# Fitting a nanobody to a STAS domain

How does a binder grip helices on which greasy side chains lie beside amides, histidines and arginines? The hydrocarbon needs covering, yet any polar group buried along with it needs a partner to replace water. That was the problem posed by our target, a STAS domain-containing protein from Rhodobacterales.

The target sequence, possibly one domain of the protein: MPDIHFHALGPGRARSGEDPLIPFLIGARHAPVTISARDVPRLDAHRLQVLLVAQRQWAADGAEFRLTDLSPGFRDGLERLGLDGDHFDGEVQA

The starting nanobody, 119 residues long: QVQLQESGGGLVQAGGSLRLSCAASGSDSIPNMMGWYRQAPGKLRELVAAIDSGSFTIYADSVKGRFTISRDNAKNTVYLQMNSLKAEDTAVYYCNALLFIEKALYDYWGQGTQVTVSS

Predicted starting complex, target first:
Amino acid sequence: MPDIHFHALGPGRARSGEDPLIPFLIGARHAPVTISARDVPRLDAHRLQVLLVAQRQWAADGAEFRLTDLSPGFRDGLERLGLDGDHFDGEVQA
Amino acid sequence: QVQLQESGGGLVQAGGSLRLSCAASGSDSIPNMMGWYRQAPGKLRELVAAIDSGSFTIYADSVKGRFTISRDNAKNTVYLQMNSLKAEDTAVYYCNALLFIEKALYDYWGQGTQVTVSS
Repeated sequence: MPDIHFHALGPGRARSGEDPLIPFLIGARHAPVTISARDVPRLDAHRLQVLLVAQRQWAADGAEFRLTDLSPGFRDGLERLGLDGDHFDGEVQA
Repeated sequence: QVQLQESGGGLVQAGGSLRLSCAASGSDSIPNMMGWYRQAPGKLRELVAAIDSGSFTIYADSVKGRFTISRDNAKNTVYLQMNSLKAEDTAVYYCNALLFIEKALYDYWGQGTQVTVSS
């Protein structure tokens, strides 16, 4: 079984400018990852940009990228930014 | 070190147009995503539009159909064409770039350019 790196997104970004998502992605590069949004009631636009960049980078690397447990508020945020609410629910696109 | 230089801001009448530019310098790598945020006085900074190194774009609902983001990878420059401007578009506009390379993810911001839309 491949090792799966797991990260749970916090409800918001750290006030000091440290987002634990970033060191997680750096450390998990080239490995399959699963990121849970269970604790995220509202989508932060900058965090979304990081997730979008990661999704495409993992696709280019040939590694699995999964974002799971999206709340309705998170999905509404995706739609307010012109993405389908199910943008992350399927296959990773290159 | 990547530096982002915005230009194209200014004063414009409602219904008018402006084109913002942001040139990225100091890197051999093309940022994975570039975009524009804006912040009006007393408000939180909000994403306006972003574009990846290809043609994938996102837009805030409030600007969709009026603003167009585009990118010239050869010049490492992102543009924001702003049409049908409204008073609520008044803000400082910031260029942003994300660069994800093997062992680092870099988050760069410009100094901002003021856009003022008069009635």

Numbering is sequential along each chain and follows no antibody scheme. Structures and outcomes alike were computed predictions, with no assay behind any verdict.

## CDR3 and CDR2 on the helical face

We begin with L105→V in the binder's CDR3, where the leucine grazed target I22, I26 and V50. The prediction suggested poorer binding, and the starting design was retained. Valine rested against I22 and I26 but no longer reached V50. The shorter reach may have mattered, though the contacts gave no clear explanation.

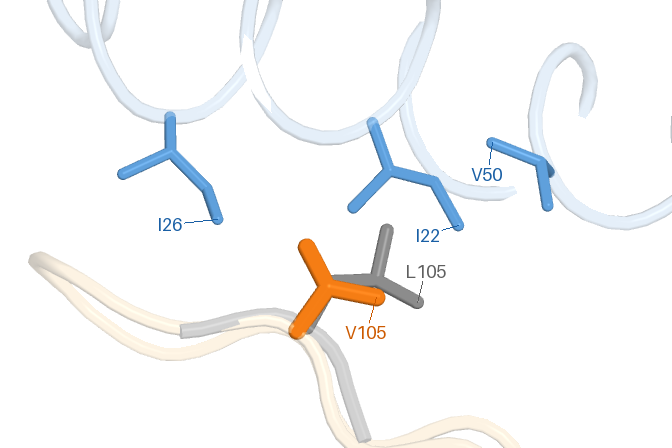
L105→V is shown with target I22, I26 and V50, the old side chain in gray, the new one in orange and target residues in blue. The close-ups each come from a single predicted structure, whose polar contacts are dashed; the description keeps to bonds found in a majority of the models.

The next variant combined I58→Y in CDR2 with I101→A in CDR3. Binder I58 had leaned on target L83, while I101 had skimmed target R29. This was probably a far worse binder, and it was dropped. Tyrosine lay against target L52, and the alanine's backbone hydrogen-bonded to R29. Binder M33 and F56 lost L52, and binder N96 lost its bond to target Q49. Perhaps the ring displaced its neighbors, but the two mutations were not separated.

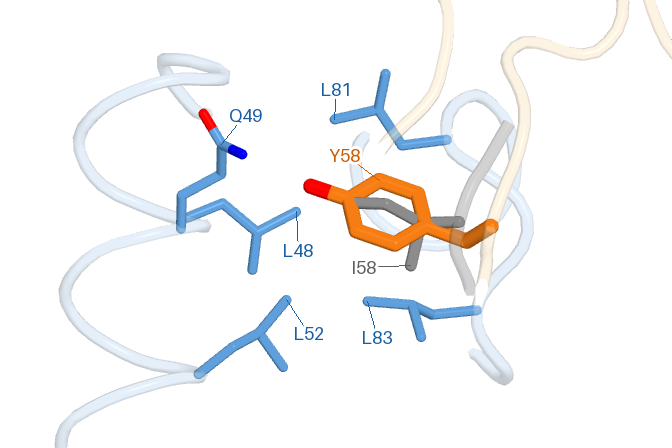
I58→Y is shown among target L48, Q49, L52, L81 and L83.

Then came I101→T alone, replacing the same isoleucine beside target R29. In terms of predicted binding, it was superior to the start and became the best design so far. Its backbone hydrogen-bonded to R29. Alanine had made that bond too, so a smaller side chain may simply have let the loop settle closer.

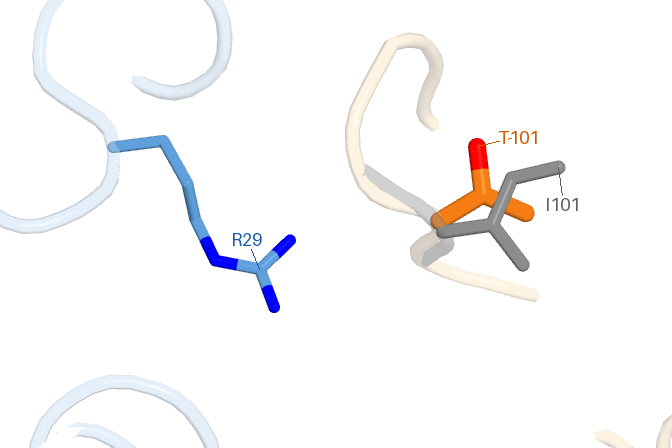
I101→T is shown beside target R29.

## Along the helix bearing target Q49 and V53

Here we examine N96→G with F100→G, both in CDR3. The asparagine had hydrogen-bonded to target Q49, and the phenylalanine had covered target L25, V53, Q57 and W58. Predicted binding was greatly diminished, and the pair was discarded. The nanobody could not be placed reliably, leaving no new contacts to read. Removing two side chains while making the loop more flexible was plausibly too much.

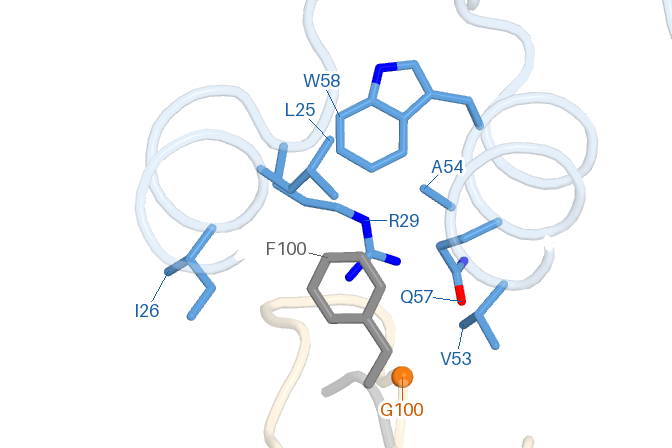
F100→G is shown with target residues including L25, V53, Q57 and W58.

N32→S in CDR1 arrived with L98→P in CDR3. Both original residues had touched target V53, and the leucine also met Q49 and V50. The pair was worth a look because it severely impaired predicted binding, so neither was kept. Serine only brushed target V53 and R56, while proline held Q49 and V53 but lost V50. Binder Y37 lost its bond to the backbone of target H46, and binder E102 its salt bridge to target R29. Proline might have distorted the backbone, although its share of the damage was not isolated.

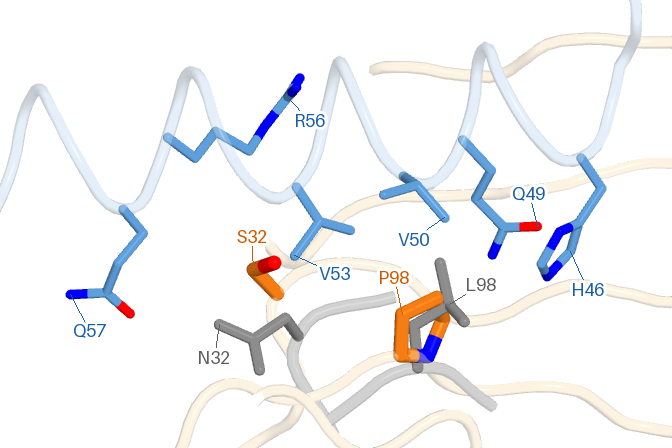
L98→P and N32→S are shown with target H46, Q49, V50, V53, R56 and Q57.

## The target loop at R29 and H30

E102→L replaced the CDR3 glutamate that made that salt bridge and also hydrogen-bonded to target H30. The calculation pointed to poorer binding, so glutamate stayed. Leucine made only glancing contact with either residue, presumably because hydrocarbon could supply neither the charge nor the hydrogen bond.

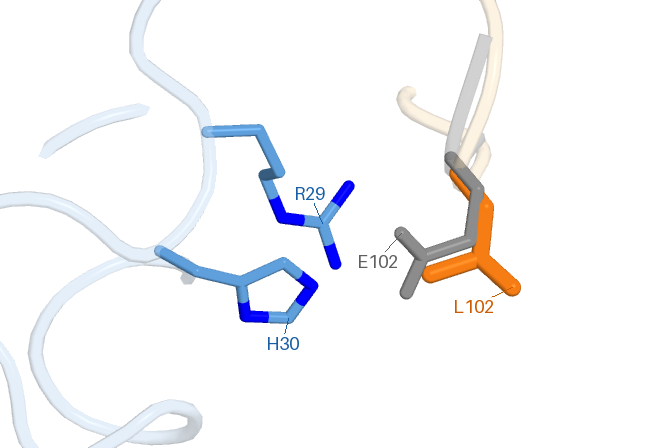
E102→L is shown with target R29 and H30.

What about E102→R, which reversed the charge facing the same two target residues? The verdict was a probably worse binder, and it was set aside. Arginine merely skirted target I26 and R29. Taken together, the two replacements suggested that this loop favored an acid opposite its arginine.

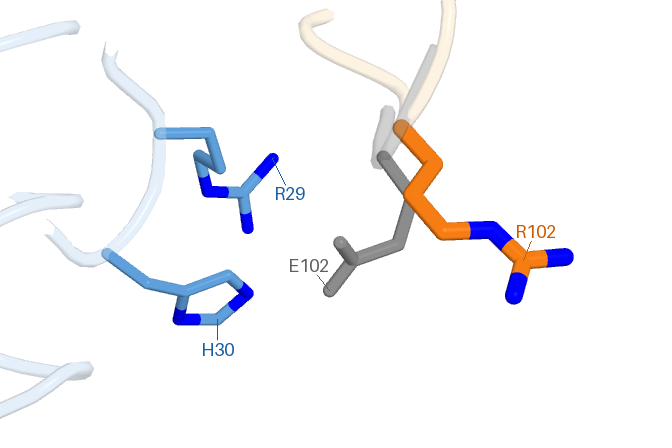
E102→R is shown with target R29 and H30.

## The CDR2 side of the interface

I58→P and L105→G together changed the isoleucine resting on target L83 and the leucine near target I22, I26 and V50. For binding, this variant was presumably far inferior to the best design so far, and it went no further. Proline hardly reached target Q49 and L81, and glycine hardly reached I26. The salt bridge to target R29 disappeared, and binder R45 came near the like-charged target R13. The whole nanobody may have shifted, through either mutation or both.

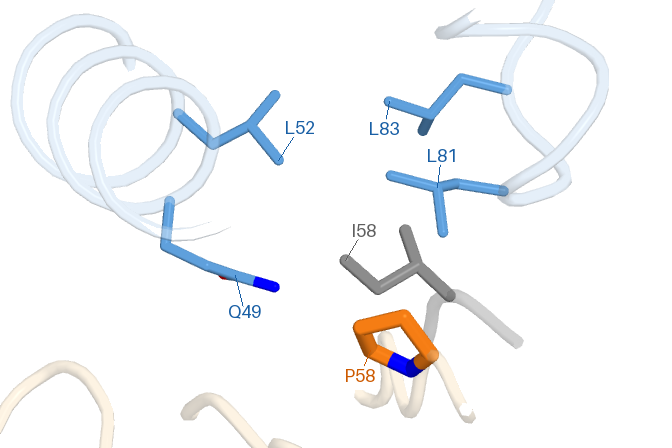
I58→P is shown among target Q49, L52, L81 and L83.

Consider D52→N, at the CDR2 aspartate that formed a salt bridge with target R56. Modelled binding was diminished, and aspartate was retained. Asparagine kept only a faint contact with R56. Because the two side chains are nearly the same shape, the missing charge was the likely cause.

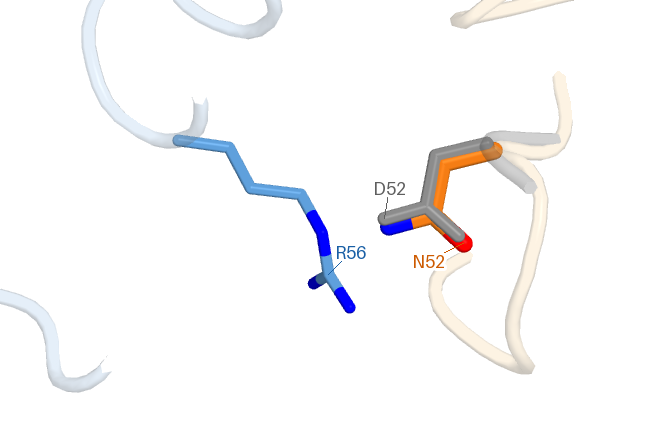
D52→N is shown opposite target R56.

## From target H46 to W58

N96→Y put a large ring in place of the CDR3 amide bonded to target Q49. It impaired predicted binding and was not adopted. Tyrosine hydrogen-bonded to target H46 and pressed against H46 and Q49, but binder Y37 lost its packing with Q49, as did binder D107 with H46. The ring seemed to gain contacts at its neighbors' expense.

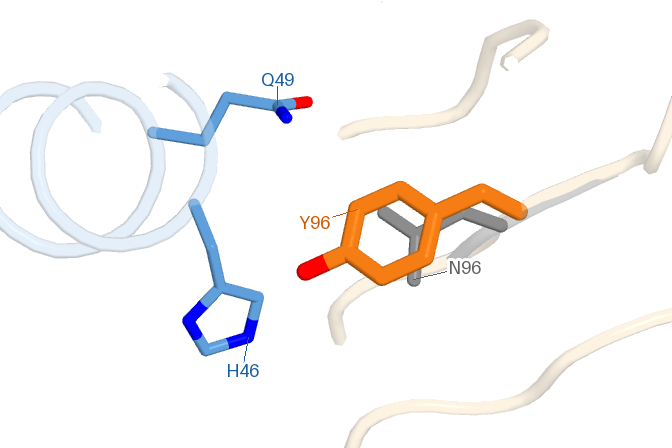
N96→Y is shown with target H46 and Q49.

N32→D added a charge where CDR1 touched target V53. The prediction suggested essentially unchanged binding, so asparagine remained. Aspartate met V53 just as before, hinting that this contact depended more on shape than on charge.

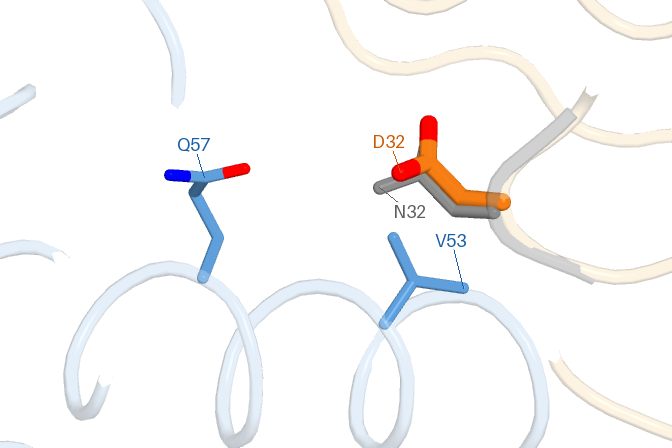
N32→D is shown near target V53 and Q57.

F100→L exchanged the CDR3 ring spanning target L25, V53, Q57 and W58 for a smaller, branched side chain. This was probably a better binder, and it joined I101→T in the best design so far. Leucine touched only V53 and Q57. The contacts alone did not explain the gain, though leucine may have fitted with less strain.

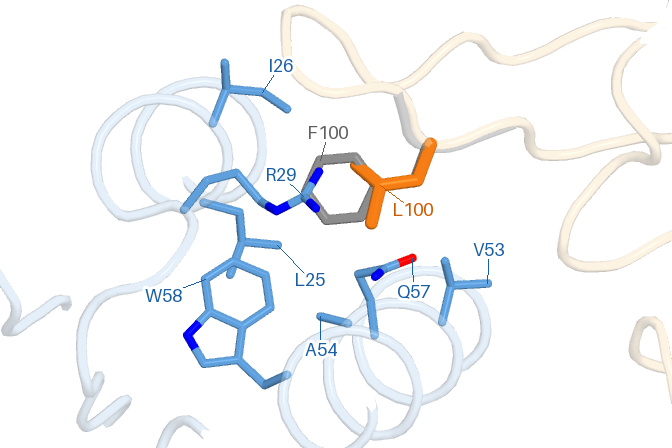
F100→L is shown with target residues including L25, V53, Q57 and W58.

## Around the rim

K103→R altered a CDR3 lysine that just brushed target I26. Expected binding was on par with the best design so far, which stood. Arginine brushed I26 too, and apparently neither side chain engaged the target enough to matter.

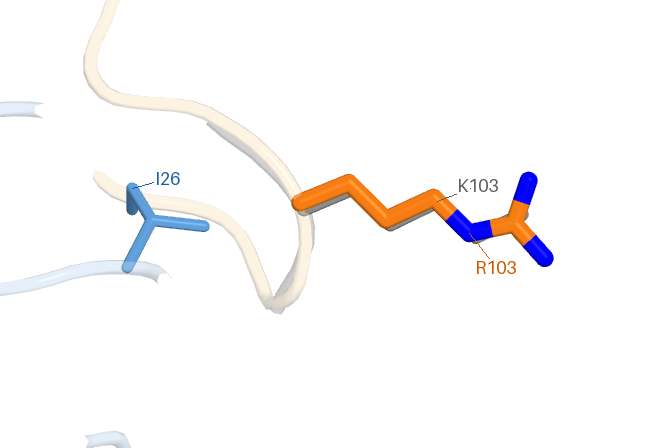
K103→R is shown near target I26.

Now take S29→F, at a CDR1 serine with no lasting target contact. Predicted binding was essentially unaffected, and serine stayed. Phenylalanine found no steady partner either, so its hydrophobic surface probably went unused.

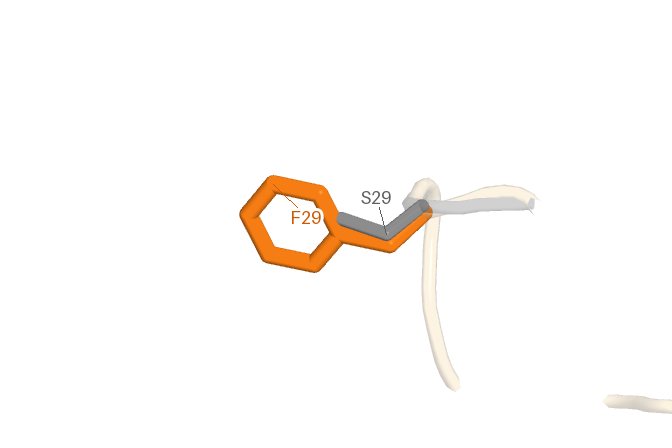
S29→F is shown with no target residue close enough to draw.

## The flanks of the helical face

F56→I in CDR2 came with D107→Q in CDR3. The phenylalanine had touched target L52, L83 and H87, while the aspartate had rested on target H46 and hydrogen-bonded to it. The pair improved predicted binding, and both mutations were carried forward. Isoleucine kept only L52, and glutamine only the hydrogen bond. Binder I58 gained target L48 and L81, and binder D52 settled against target R56, although bonds to the H46 backbone and Q49 were lost, along with a contact to V50. A closer seating of CDR2 could account for the gain, but neither mutation could claim it alone.

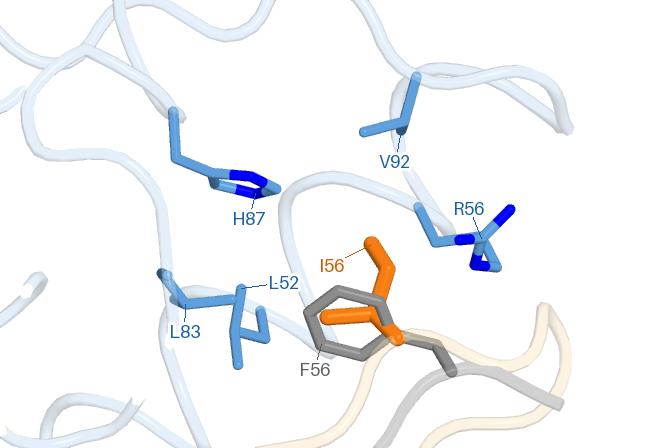
F56→I is shown with target L52, R56, L83, H87 and V92.

K103→W returned to the lysine at the edge of target I26. The calculation indicated about the same binding, and lysine was kept. Even tryptophan only grazed I26, suggesting that this position faced mostly solvent.

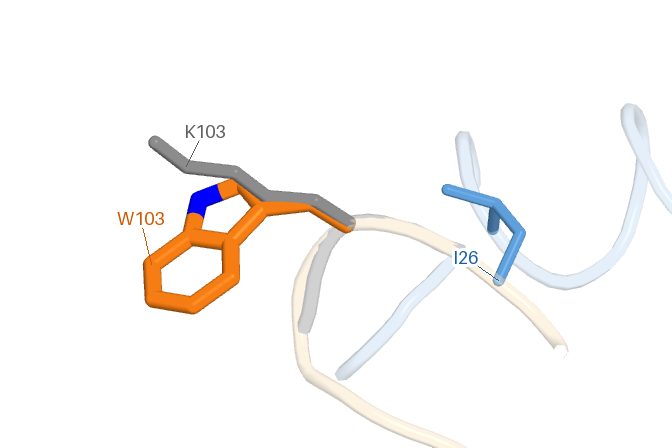
K103→W is shown near target I26.

Y59→Q in CDR2 accompanied K103→Q. The tyrosine's backbone had hydrogen-bonded to that of target L81, and the lysine had skimmed target I26. This was probably a neutral change for binding, and neither mutation was retained. Both contacts persisted, the first presumably because a bond between backbones needs no particular side chain.

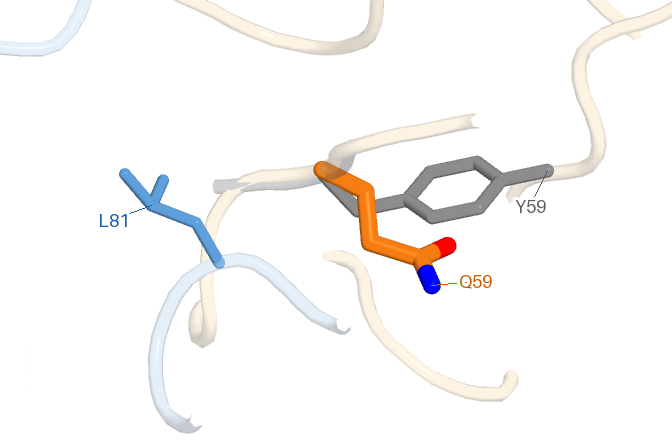
Y59→Q is shown beside target L81.

## Facing target V53 and Q49

L100→Y placed a hydroxyl-bearing ring where the binder's leucine met target V53 and Q57. Predicted binding was inferior to that of the best design so far, so leucine stayed. Tyrosine added contacts with target L25, I26, R29 and W58, plus a hydrogen bond to the L25 backbone. Both aromatics therefore touched more than leucine and fared worse, perhaps because accommodating a ring cost more than it returned.

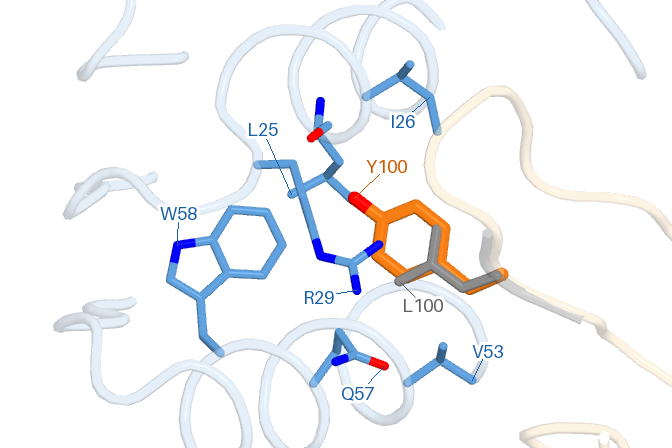
L100→Y is shown with target L25, I26, R29, V53, Q57 and W58.

Here we examine A50→Y, at a CDR2 alanine that scarcely reached target Q49. Predicted binding fell sharply, and alanine was retained. Tyrosine pressed on Q49 and binder L98 gained target V53, but binder I56 lost target L52. The added bulk may have levered CDR2 away from the helix.

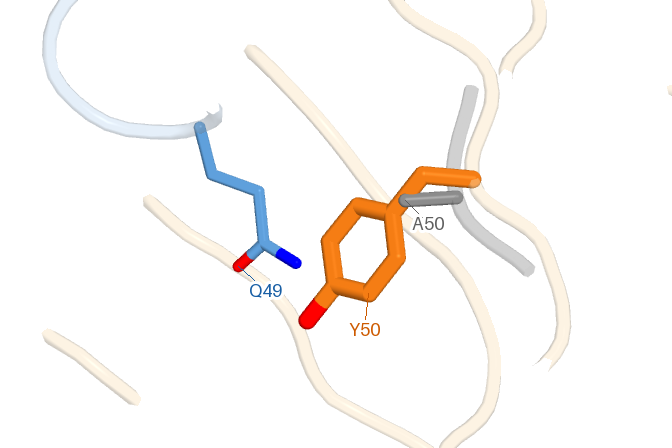
A50→Y is shown opposite target Q49.

## The interface as a whole

The best design overall carried F56→I, F100→L, I101→T and D107→Q. It was predicted to bind far better than the start, with a confidently modelled interface.

Its sequence: QVQLQESGGGLVQAGGSLRLSCAASGSDSIPNMMGWYRQAPGKLRELVAAIDSGSITIYADSVKGRFTISRDNAKNTVYLQMNSLKAEDTAVYYCNALLLTEKALYQYWGQGTQVTVSS

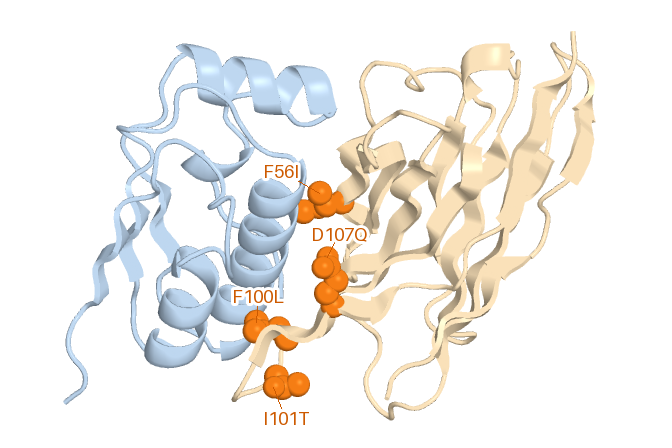
The final complex is shown with the target in pale blue, the binder in pale orange and the side chains that differ from the start as orange spheres.

So what did this target want? The predictions favored medium-sized hydrophobic side chains over its helices. Binder M33 and I56 covered target L52, I58 met target L48, L81 and L83, L100 met target V53 and Q57, and L105 reached target I22 and V50.

They also favored two acids, binder D52 opposite target R56 and binder E102 opposite target R29 and H30. Hydrogen bonds completed the fit, from binder Y37 to target Q49, from binder Q107 to target H46, and from binder K64 to the backbone of target E79 and R80. The backbones of binder Y59 and T101 held target L81 and R29, respectively.

Binder positions 29, 59 and 103 tolerated the replacements tried, and position 32 accepted aspartate. The predictions argued against removing either acid, shortening L105, putting tyrosine at 50 or 96, or using an aromatic ring at 100. Proline and glycine at the interface also fared badly, although they appeared only in paired mutations. Overall, matched charges and modest side chains were favored over added bulk, even when that bulk touched more of the target.